# Fitting a nanobody to a surface of charge and grease

How can one binder satisfy both charged and oily side chains? This site on an anti-sigma factor antagonist from Streptomyces places helical arginines beside valines and a leucine, with a nearby loop offering a phenylalanine and an aspartate. Covering nonpolar groups is generally favorable, but taking water away from charges has a cost.

Target sequence: MTTTPITLTVQVQDDGSTALALAGELDLDTAARIEPDLMSATSRSGRDVVLDLADLTFCDTAGVELLLRLQRRCAAGGCRLSLCRVPRRPGRVLRVLGVDRAIPCTFG

Starting nanobody: QLQLVESGGGLVQAGGSLRLSCTASGSSPITGWFRQGPGKEREFVAVIDNDDGTLYYVDSVKGRFTISRDNAKNTLYLQMNSLKSEDTAVYYCAAYDYETDELAYWGKGTRVTVSS

In silico complex, binder last:
Amino acid sequence: MTTTPITLTVQVQDDGSTALALAGELDLDTAARIEPDLMSATSRSGRDVVLDLADLTFCDTAGVELLLRLQRRCAAGGCRLSLCRVPRRPGRVLRVLGVDRAIPCTFG
Amino acid sequence: QLQLVESGGGLVQAGGSLRLSCTASGSSPITGWFRQGPGKEREFVAVIDNDDGTLYYVDSVKGRFTISRDNAKNTLYLQMNSLKSEDTAVYYCAAYDYETDELAYWGKGTRVTVSS
């Protein structure tokens, strides 16, 4: 059995919005692994999607590119994406690369 | 206060190359190049995370631009090859402020114009 450093949790809320959570490390390998599930979960929403990053421990170029692709997909489909509970270390990368200007973010 | 001075901009024909330099008065955990084209919002071009060495590039410049750093001179470089008219912009050097958690330091910019 192969363990993976990335986990996606999907929960549809009572108000119809979708709550997602990513836990682990988001790098080239894990981003490629999780992308189909992430895109599938957000394409079925049609409404607000909140991605909780509290348990995200690492994010590099591949992780940033995945989040930006997700935002572009959601914007094209009328979906409002936001990021919440962004930790300081991955949050530094997101701020520098302008992800927080492209996607509403709540830090902390 | 951290001071950043860019140089190396100019007029170049499409397909050509330019090398931008940014001399810093001190160190920063993250430094990089940003640009603002005519009528566009400022966008990141290339960034180095100086703590772990990770490099970031915007998709439109991958394979054409290379960011690098000379630690002895506190100088950041951007080698720009295979330039296109869409690369025309004012290029800014920027640095992260650890205490405020934002890109707080910016140079005045250097103009790059790519003619066809």
């Amino acid at each position: 059995m192969t363990t993976t450093p990335i986990t996606l949790t999907v929960q549809v809320q009572d108000d119809g919005s979708t709550a997602l959570a990513l836990a682990g490390e988001l790098d080239l390998d894990t981003a490629a692994r999780i992308e189909p599930d992430l895109m599938s979960a957000t394409s079925r929403s049609g409404r607000d999607v909140v991605l909780d990053l509290a348990d995200l421990t690492f994010c590099d170029t591949a992780g940033v590119e995945l989040l930006l692709r997700l935002q572009r997909r959601c914007a094209a489909g009328g979906c409002r994406l936001s990021l919440c509970r962004v930790p300081r270390r991955p949050g530094r990368v997101l701020r520098v690369l302008g992800v927080d200007r492209a996607i509403p973010c709540t830090f902390g | 206060q951290l001071q950043l001075v860019e140089s190396g901009g100019g007029l170049v024909q499409a397909g050509g190359s330019l090398r931008l330099s940014c001399t810093a008065s001190g160190s920063s955990p993250i430094t990089g190049w940003f640009r603002q084209g005519p009528g566009k919002e400022r966008e990141f071009v290339a960034v180095i995370d100086n703590d772990d060495g990770t490099l970031y590039y915007v998709d439109s410049v991958k394979g054409r631009f290379t960011i690098s750093r000379d630690n002895a001179k506190n100088t950041l470089y951007l080698q720009m090859n295979s330039l296109k008219s869409e690369d025309t912009a004012v290029y800014y050097c920027a640095a992260y402020d650890y205490e405020t958690d934002e890109l707080a330091y910016w140079g005045k910019g250097t103009r790059v114009t790519v003619s066809s």

All structures and outcomes here are predicted by a model, and none has been checked by experiment. Numbering is sequential along each chain and follows no antibody convention. Each variant is compared with the parent sequence, the best design so far.

## 1. V47M, T54V and Y96L

Binder V47 rests against target V96, binder Y96 touches target R92 and V96, and binder T54 has no steady partner. What happens with V47M, T54V and Y96L together?

Prediction: A large gain, and this variant becomes the parent sequence. M47 reaches target V93 as well as V96, V54 meets target F58, and L96 keeps the tyrosine's partners. Binder F34 and F44 also meet target V96, while target R92 gains binder P29 and loses its salt bridge to binder D49. Broader nonpolar contact probably helps, though this comparison cannot credit any one mutation.

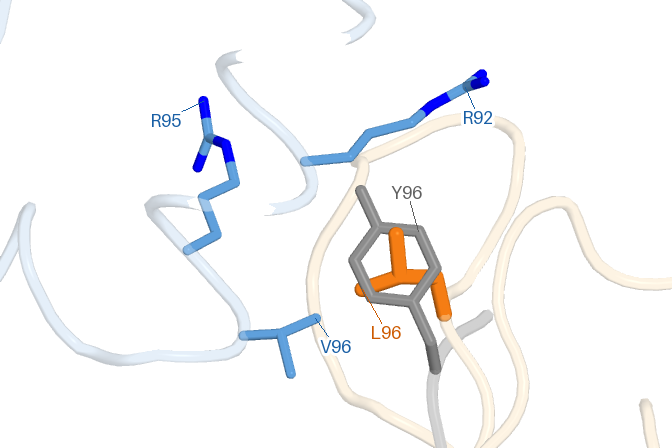
Binder mutation Y96L, with the old side chain gray, the new one orange, and target R92, R95 and V96 blue. In every panel, a dashed line is a polar contact in that particular model; the text goes by what most predictions agree on, which may be fewer bonds.

## 2. V54F

Binder V54 lies against target F58. What does a second aromatic ring, through V54F, do here?

Prediction: The modelled interaction gets weaker. F54 still touches F58, now joined by binder Y56. Target R92 trades its salt bridge with binder D101 for one with D49, and binder I30 and D101 lose packing against target V96 and R88, respectively. The larger ring may shift the binder at the expense of distant contacts.

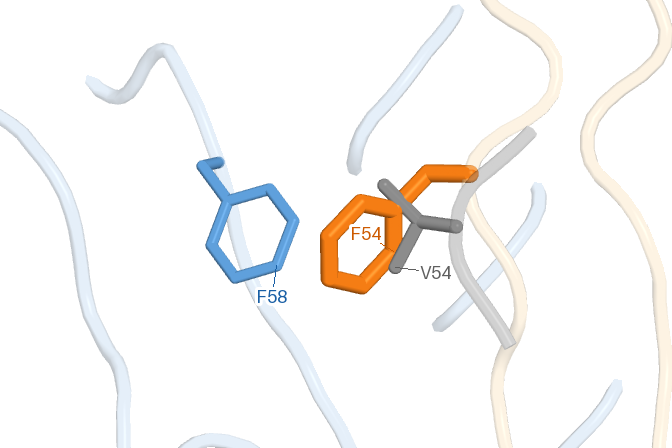
Binder mutation V54F beside target F58.

## 3. D51W

Binder D51 forms a salt bridge with target R92. How does trading its charge for a broad ring, D51W, turn out?

Prediction: The variant is inferior by the score. W51 lies against R92 without the ion pair, and binder D49 loses a bridge to target R89. Tryptophan can associate with arginine, but here that apparently fails to repay the lost charge pairing.

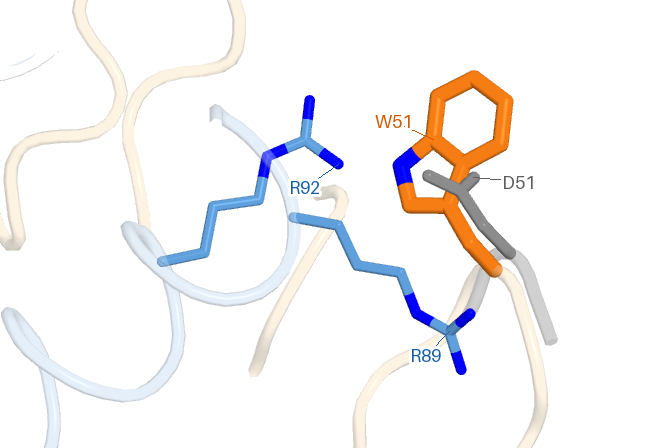
Binder mutation D51W with target R89 and R92.

## 4. D101Y

Binder D101 nestles among target R88, R92 and R95, forming salt bridges with the first two. What follows from D101Y?

Prediction: A large loss, with no reliable placement of the binder. Tyrosine removes the charge and adds bulk, and either could upset this arginine cluster.

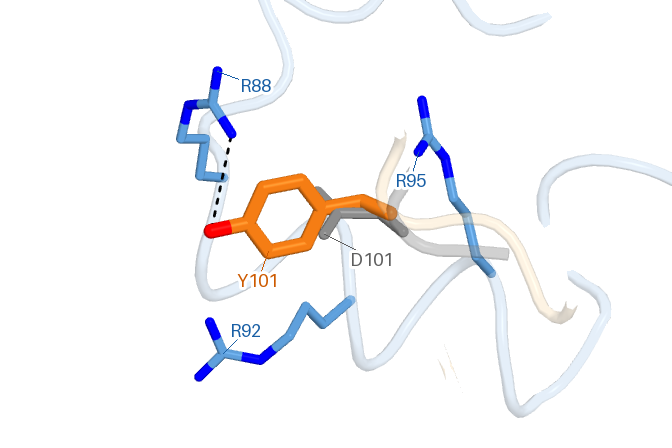
Binder mutation D101Y with target R88, R92 and R95.

## 5. D51Q, D52H and E102V

Binder D51 pairs with target R92, binder D52 pairs with target R89, and binder E102 only grazes target R95. What if D51Q, D52H and E102V replace these acids?

Prediction: A loss against the parent sequence. Q51 hydrogen-bonds to R92, H52 touches R89, and V102 has no lasting contact. Binder I30, F44 and L96 also come away from target V96. Neutral contacts may be poor substitutes for salt bridges, although the mutations' effects cannot be separated.

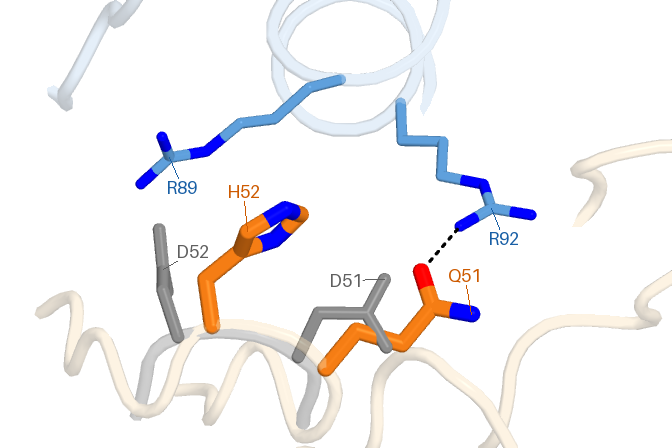
Binder mutations D51Q and D52H with target R89 and R92.

## 6. I30W, D49Y and D52S

Binder I30 touches target R92 and V96, while binder D49 and D52 both bridge to target R89. How do I30W, D49Y and D52S fare?

Prediction: The variant is far inferior by the score, and its pose is too uncertain to assign contacts. Removing both acidic partners of R89 could be responsible, as could crowding by the new rings.

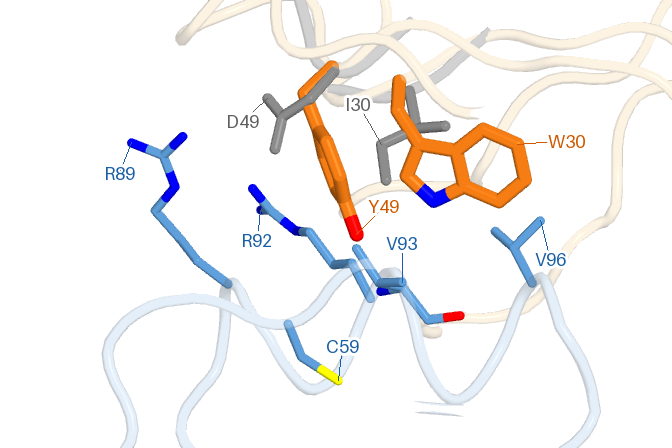
Binder mutations I30W and D49Y, laid onto the parent's pose, with target C59, R89, R92, V93 and V96.

## 7. D49L, D51E and L96H

Binder D49 and D51 pair with target R89 and R92, respectively, and binder L96 sits against target R92 and V96. What comes of D49L, D51E and L96H?

Prediction: The modelled interaction gets much weaker, and no dependable pose emerges. Leucine removes a charge, glutamate extends one, and histidine brings polarity near a valine. Any of these might contribute.

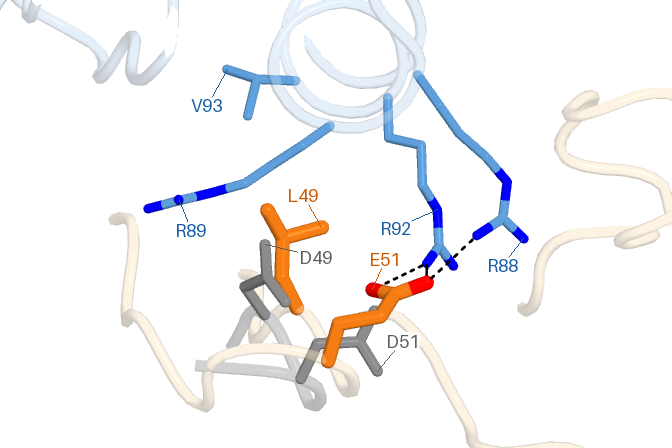
Binder mutations D51E and D49L with target R88, R89, R92 and V93.

## 8. D49E

Binder D49 makes a salt bridge with target R89. Does it matter if D49E lengthens the side chain by one methylene?

Prediction: The modelled interaction gets stronger, and E49 enters the parent sequence. It keeps the bridge and also packs against R89, although binder D51 loses its bridge to target R92. The extra reach probably allows a closer fit along R89.

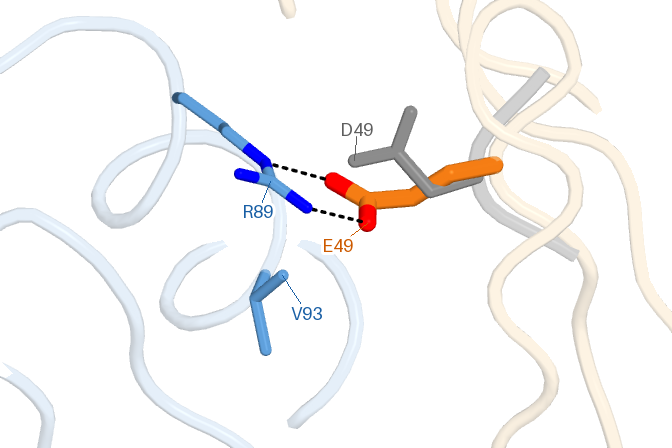
Binder mutation D49E with target R89 and V93.

## 9. Y56R

Binder Y56 touches both the acidic D60 and the nonpolar V93 of the target. How does a positive charge, Y56R, do in this setting?

Prediction: A large loss, leaving the binder's position unresolved. Arginine could in principle pair with D60, but it probably replaces the ring poorly against V93 and may be repelled by the target's arginines.

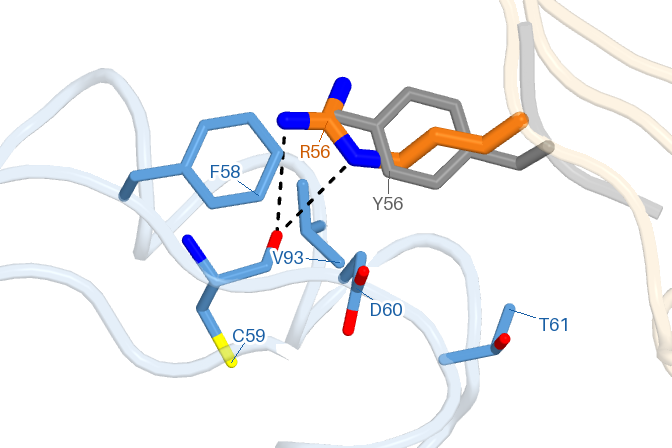
Binder mutation Y56R with target F58, C59, D60, T61 and V93.

## 10. L55K

Binder L55 makes no consistent contact with the target. What effect, if any, does L55K have?

Prediction: The variant is superior by the score, so K55 is carried forward. The lysine has no steady target partner either, and the contacts do not explain the gain.

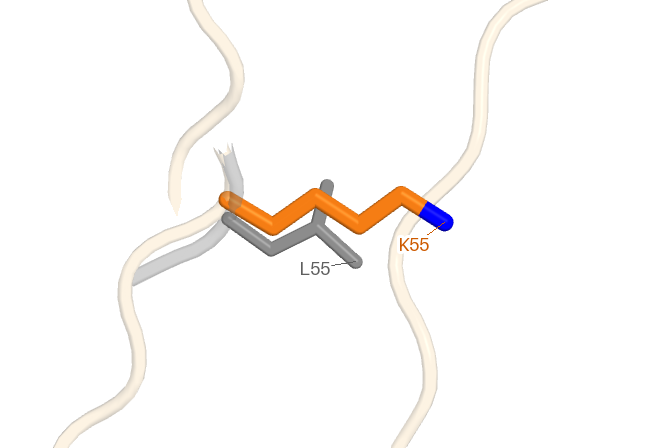
Binder mutation L55K, with no target residue near enough to draw.

## 11. Y56N, L96D and Y98A

Binder Y56 now touches target F58, D60 and V93. Binder L96 meets target R92 and V96, and binder Y98 has a backbone hydrogen bond with target R88. Where do Y56N, L96D and Y98A lead?

Prediction: To a large loss and no trustworthy pose. Removing two rings and placing a charge beside target V96 plausibly undermines the nonpolar packing, but each mutation's share is unknown.

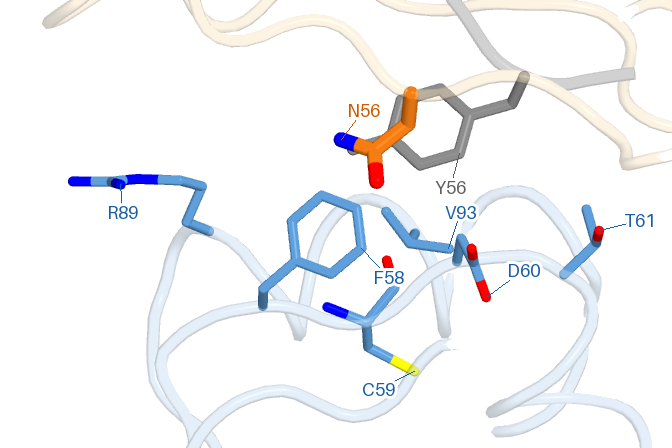
Binder mutation Y56N with target F58, C59, D60, T61, R89 and V93.

## 12. M47V

Binder M47 spans target V93, V96 and L97. What happens when M47V restores the starting residue?

Prediction: The modelled interaction becomes far weaker. V47 reaches only V96, and binder F34, F44 and L103 all lose contact with that target valine. This lone reversion shows that methionine matters in the current parent sequence, probably because its long, flexible chain fills space that valine leaves empty.

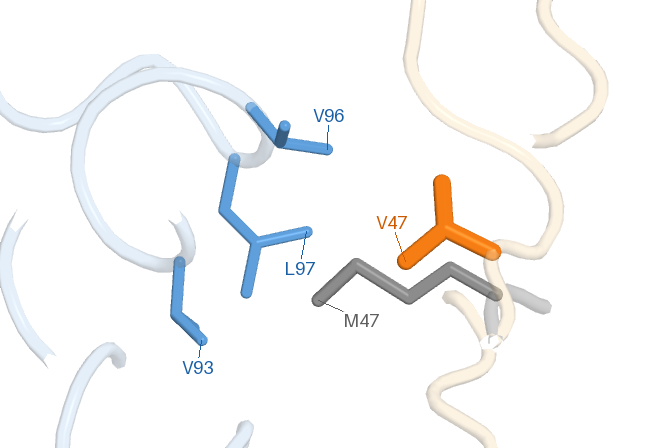
Binder mutation M47V with target V93, V96 and L97.

## 13. E49D

Binder E49 is paired with target R89. With binder K55 now present, how does the shorter acid of E49D compare?

Prediction: It is inferior by the score. D49 still bridges to R89, and binder D51 regains its bridge to target R92. As in variant 8, the geometry of charge pairing seems to matter more than having an additional pair.

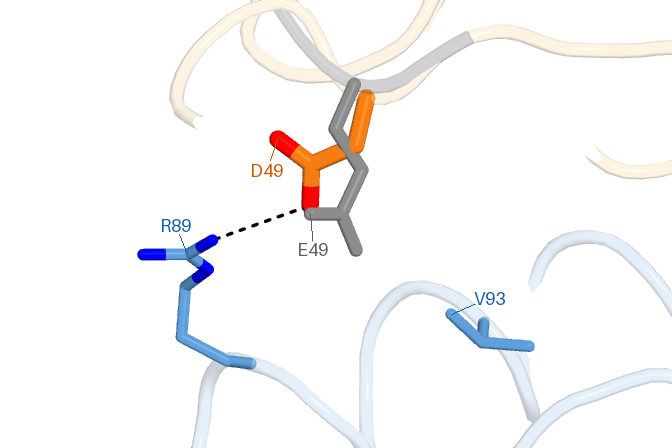
Binder mutation E49D with target R89 and V93.

## 14. I30D

Binder I30 leans on target R92 and V96. What does an acid do there, as in I30D?

Prediction: A large loss, and the binder cannot be placed with confidence. Despite the nearby arginine, this position probably needs nonpolar surface, since covering an aspartate against valine would cost it its surrounding water.

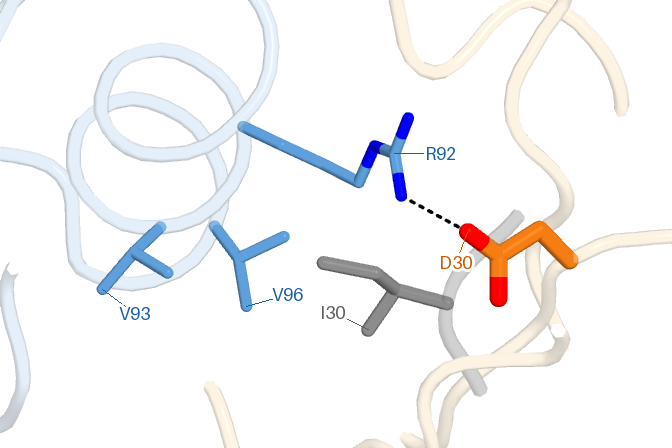
Binder mutation I30D with target R92, V93 and V96.

## 15. I30W, M47I and Y56E

Binder I30 contacts target R92 and V96, binder M47 covers target V93, V96 and L97, and binder Y56 meets target F58, D60 and V93. What results from I30W, M47I and Y56E?

Prediction: The variant falls far below the parent sequence by the score, with no convincing pose. Added bulk, altered branching and a new charge could each disturb packing. I30W also appears in variant 6 but never alone, so its own effect stays open.

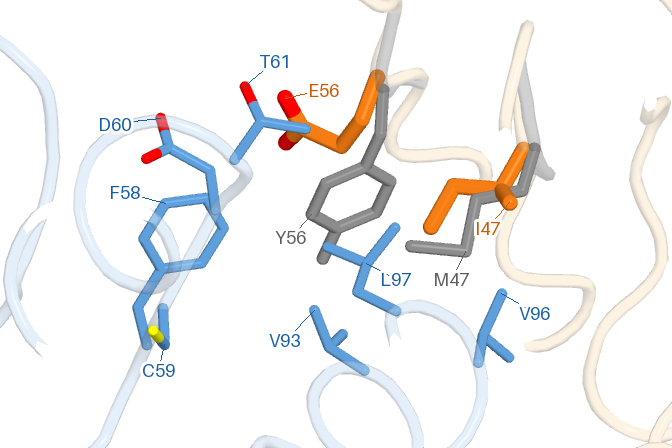
Binder mutations Y56E and M47I, laid onto the parent's pose, with target F58, C59, D60, T61, V93, V96 and L97.

## 16. L103I

Binder L103 rests on target V96. Does moving its branch point through L103I make a difference?

Prediction: Yes, a loss. I103 still touches V96, so the contacts offer no clear explanation. Branching nearer the backbone may simply fit less comfortably.

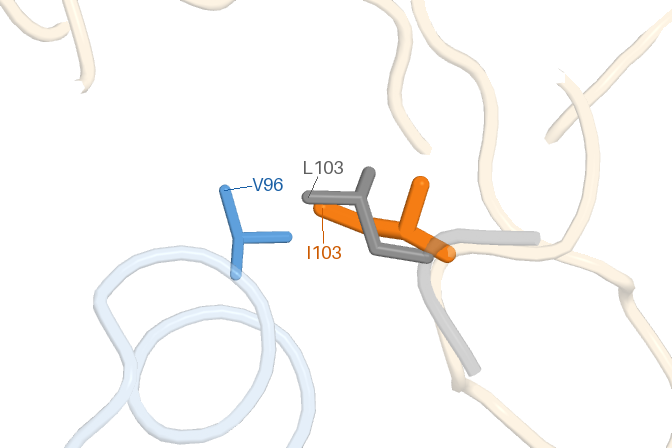
Binder mutation L103I beside target V96.

## 17. D101N

Binder D101 bridges to target R88 and R92 and touches target R95. What if D101N keeps its size but removes its charge?

Prediction: The modelled interaction weakens greatly. N101 stays against R92 and R95, but the salt bridges and the R88 contact disappear. Since both asparagine and tyrosine fare badly here, negative charge is the likely requirement.

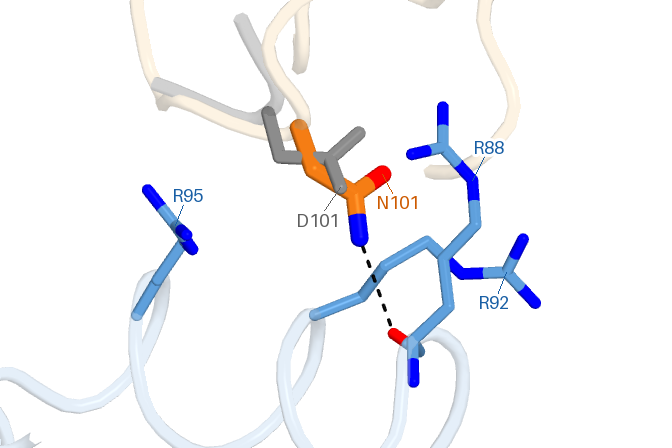
Binder mutation D101N with target R88, R92 and R95.

## What this target asks of a binder

The best design overall is variant 10, carrying V47M, D49E, T54V, L55K and Y96L. It is far superior to the start by the score, and its interface is predicted with confidence.

Final sequence: QLQLVESGGGLVQAGGSLRLSCTASGSSPITGWFRQGPGKEREFVAMIENDDGVKYYVDSVKGRFTISRDNAKNTLYLQMNSLKSEDTAVYYCAALDYETDELAYWGKGTRVTVSS

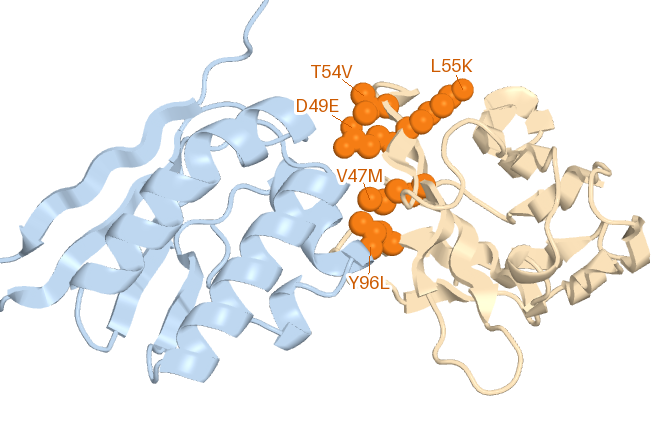
The whole final complex, with the target pale blue, the binder pale orange, and side chains that differ from the start as orange spheres.

The predictions favor a nonpolar cover over target V93, V96 and L97. Binder M47 spans this patch, while binder I30, F34, F44, L96 and L103 gather around target V96. Single mutations support methionine at 47, isoleucine at 30 and leucine at 103, whereas leucine at 96 is never tested alone. Toward target F58 and D60, the binder does better with a compact valine at 54 and tyrosine at 56.

Around that patch, the predictions favor well-placed acids: binder D101 for target R88 and R92, and binder E49, accompanied by D52, for target R89. Lysine at binder position 55 is also preferred, for no reason evident in the contacts.

They argue against neutralizing binder D101, shortening M47 or E49, and putting large rings at 51 or 54. They also discourage swapping binder I30 or Y56 for a charged residue merely because an opposite charge lies nearby, since each also covers a target valine.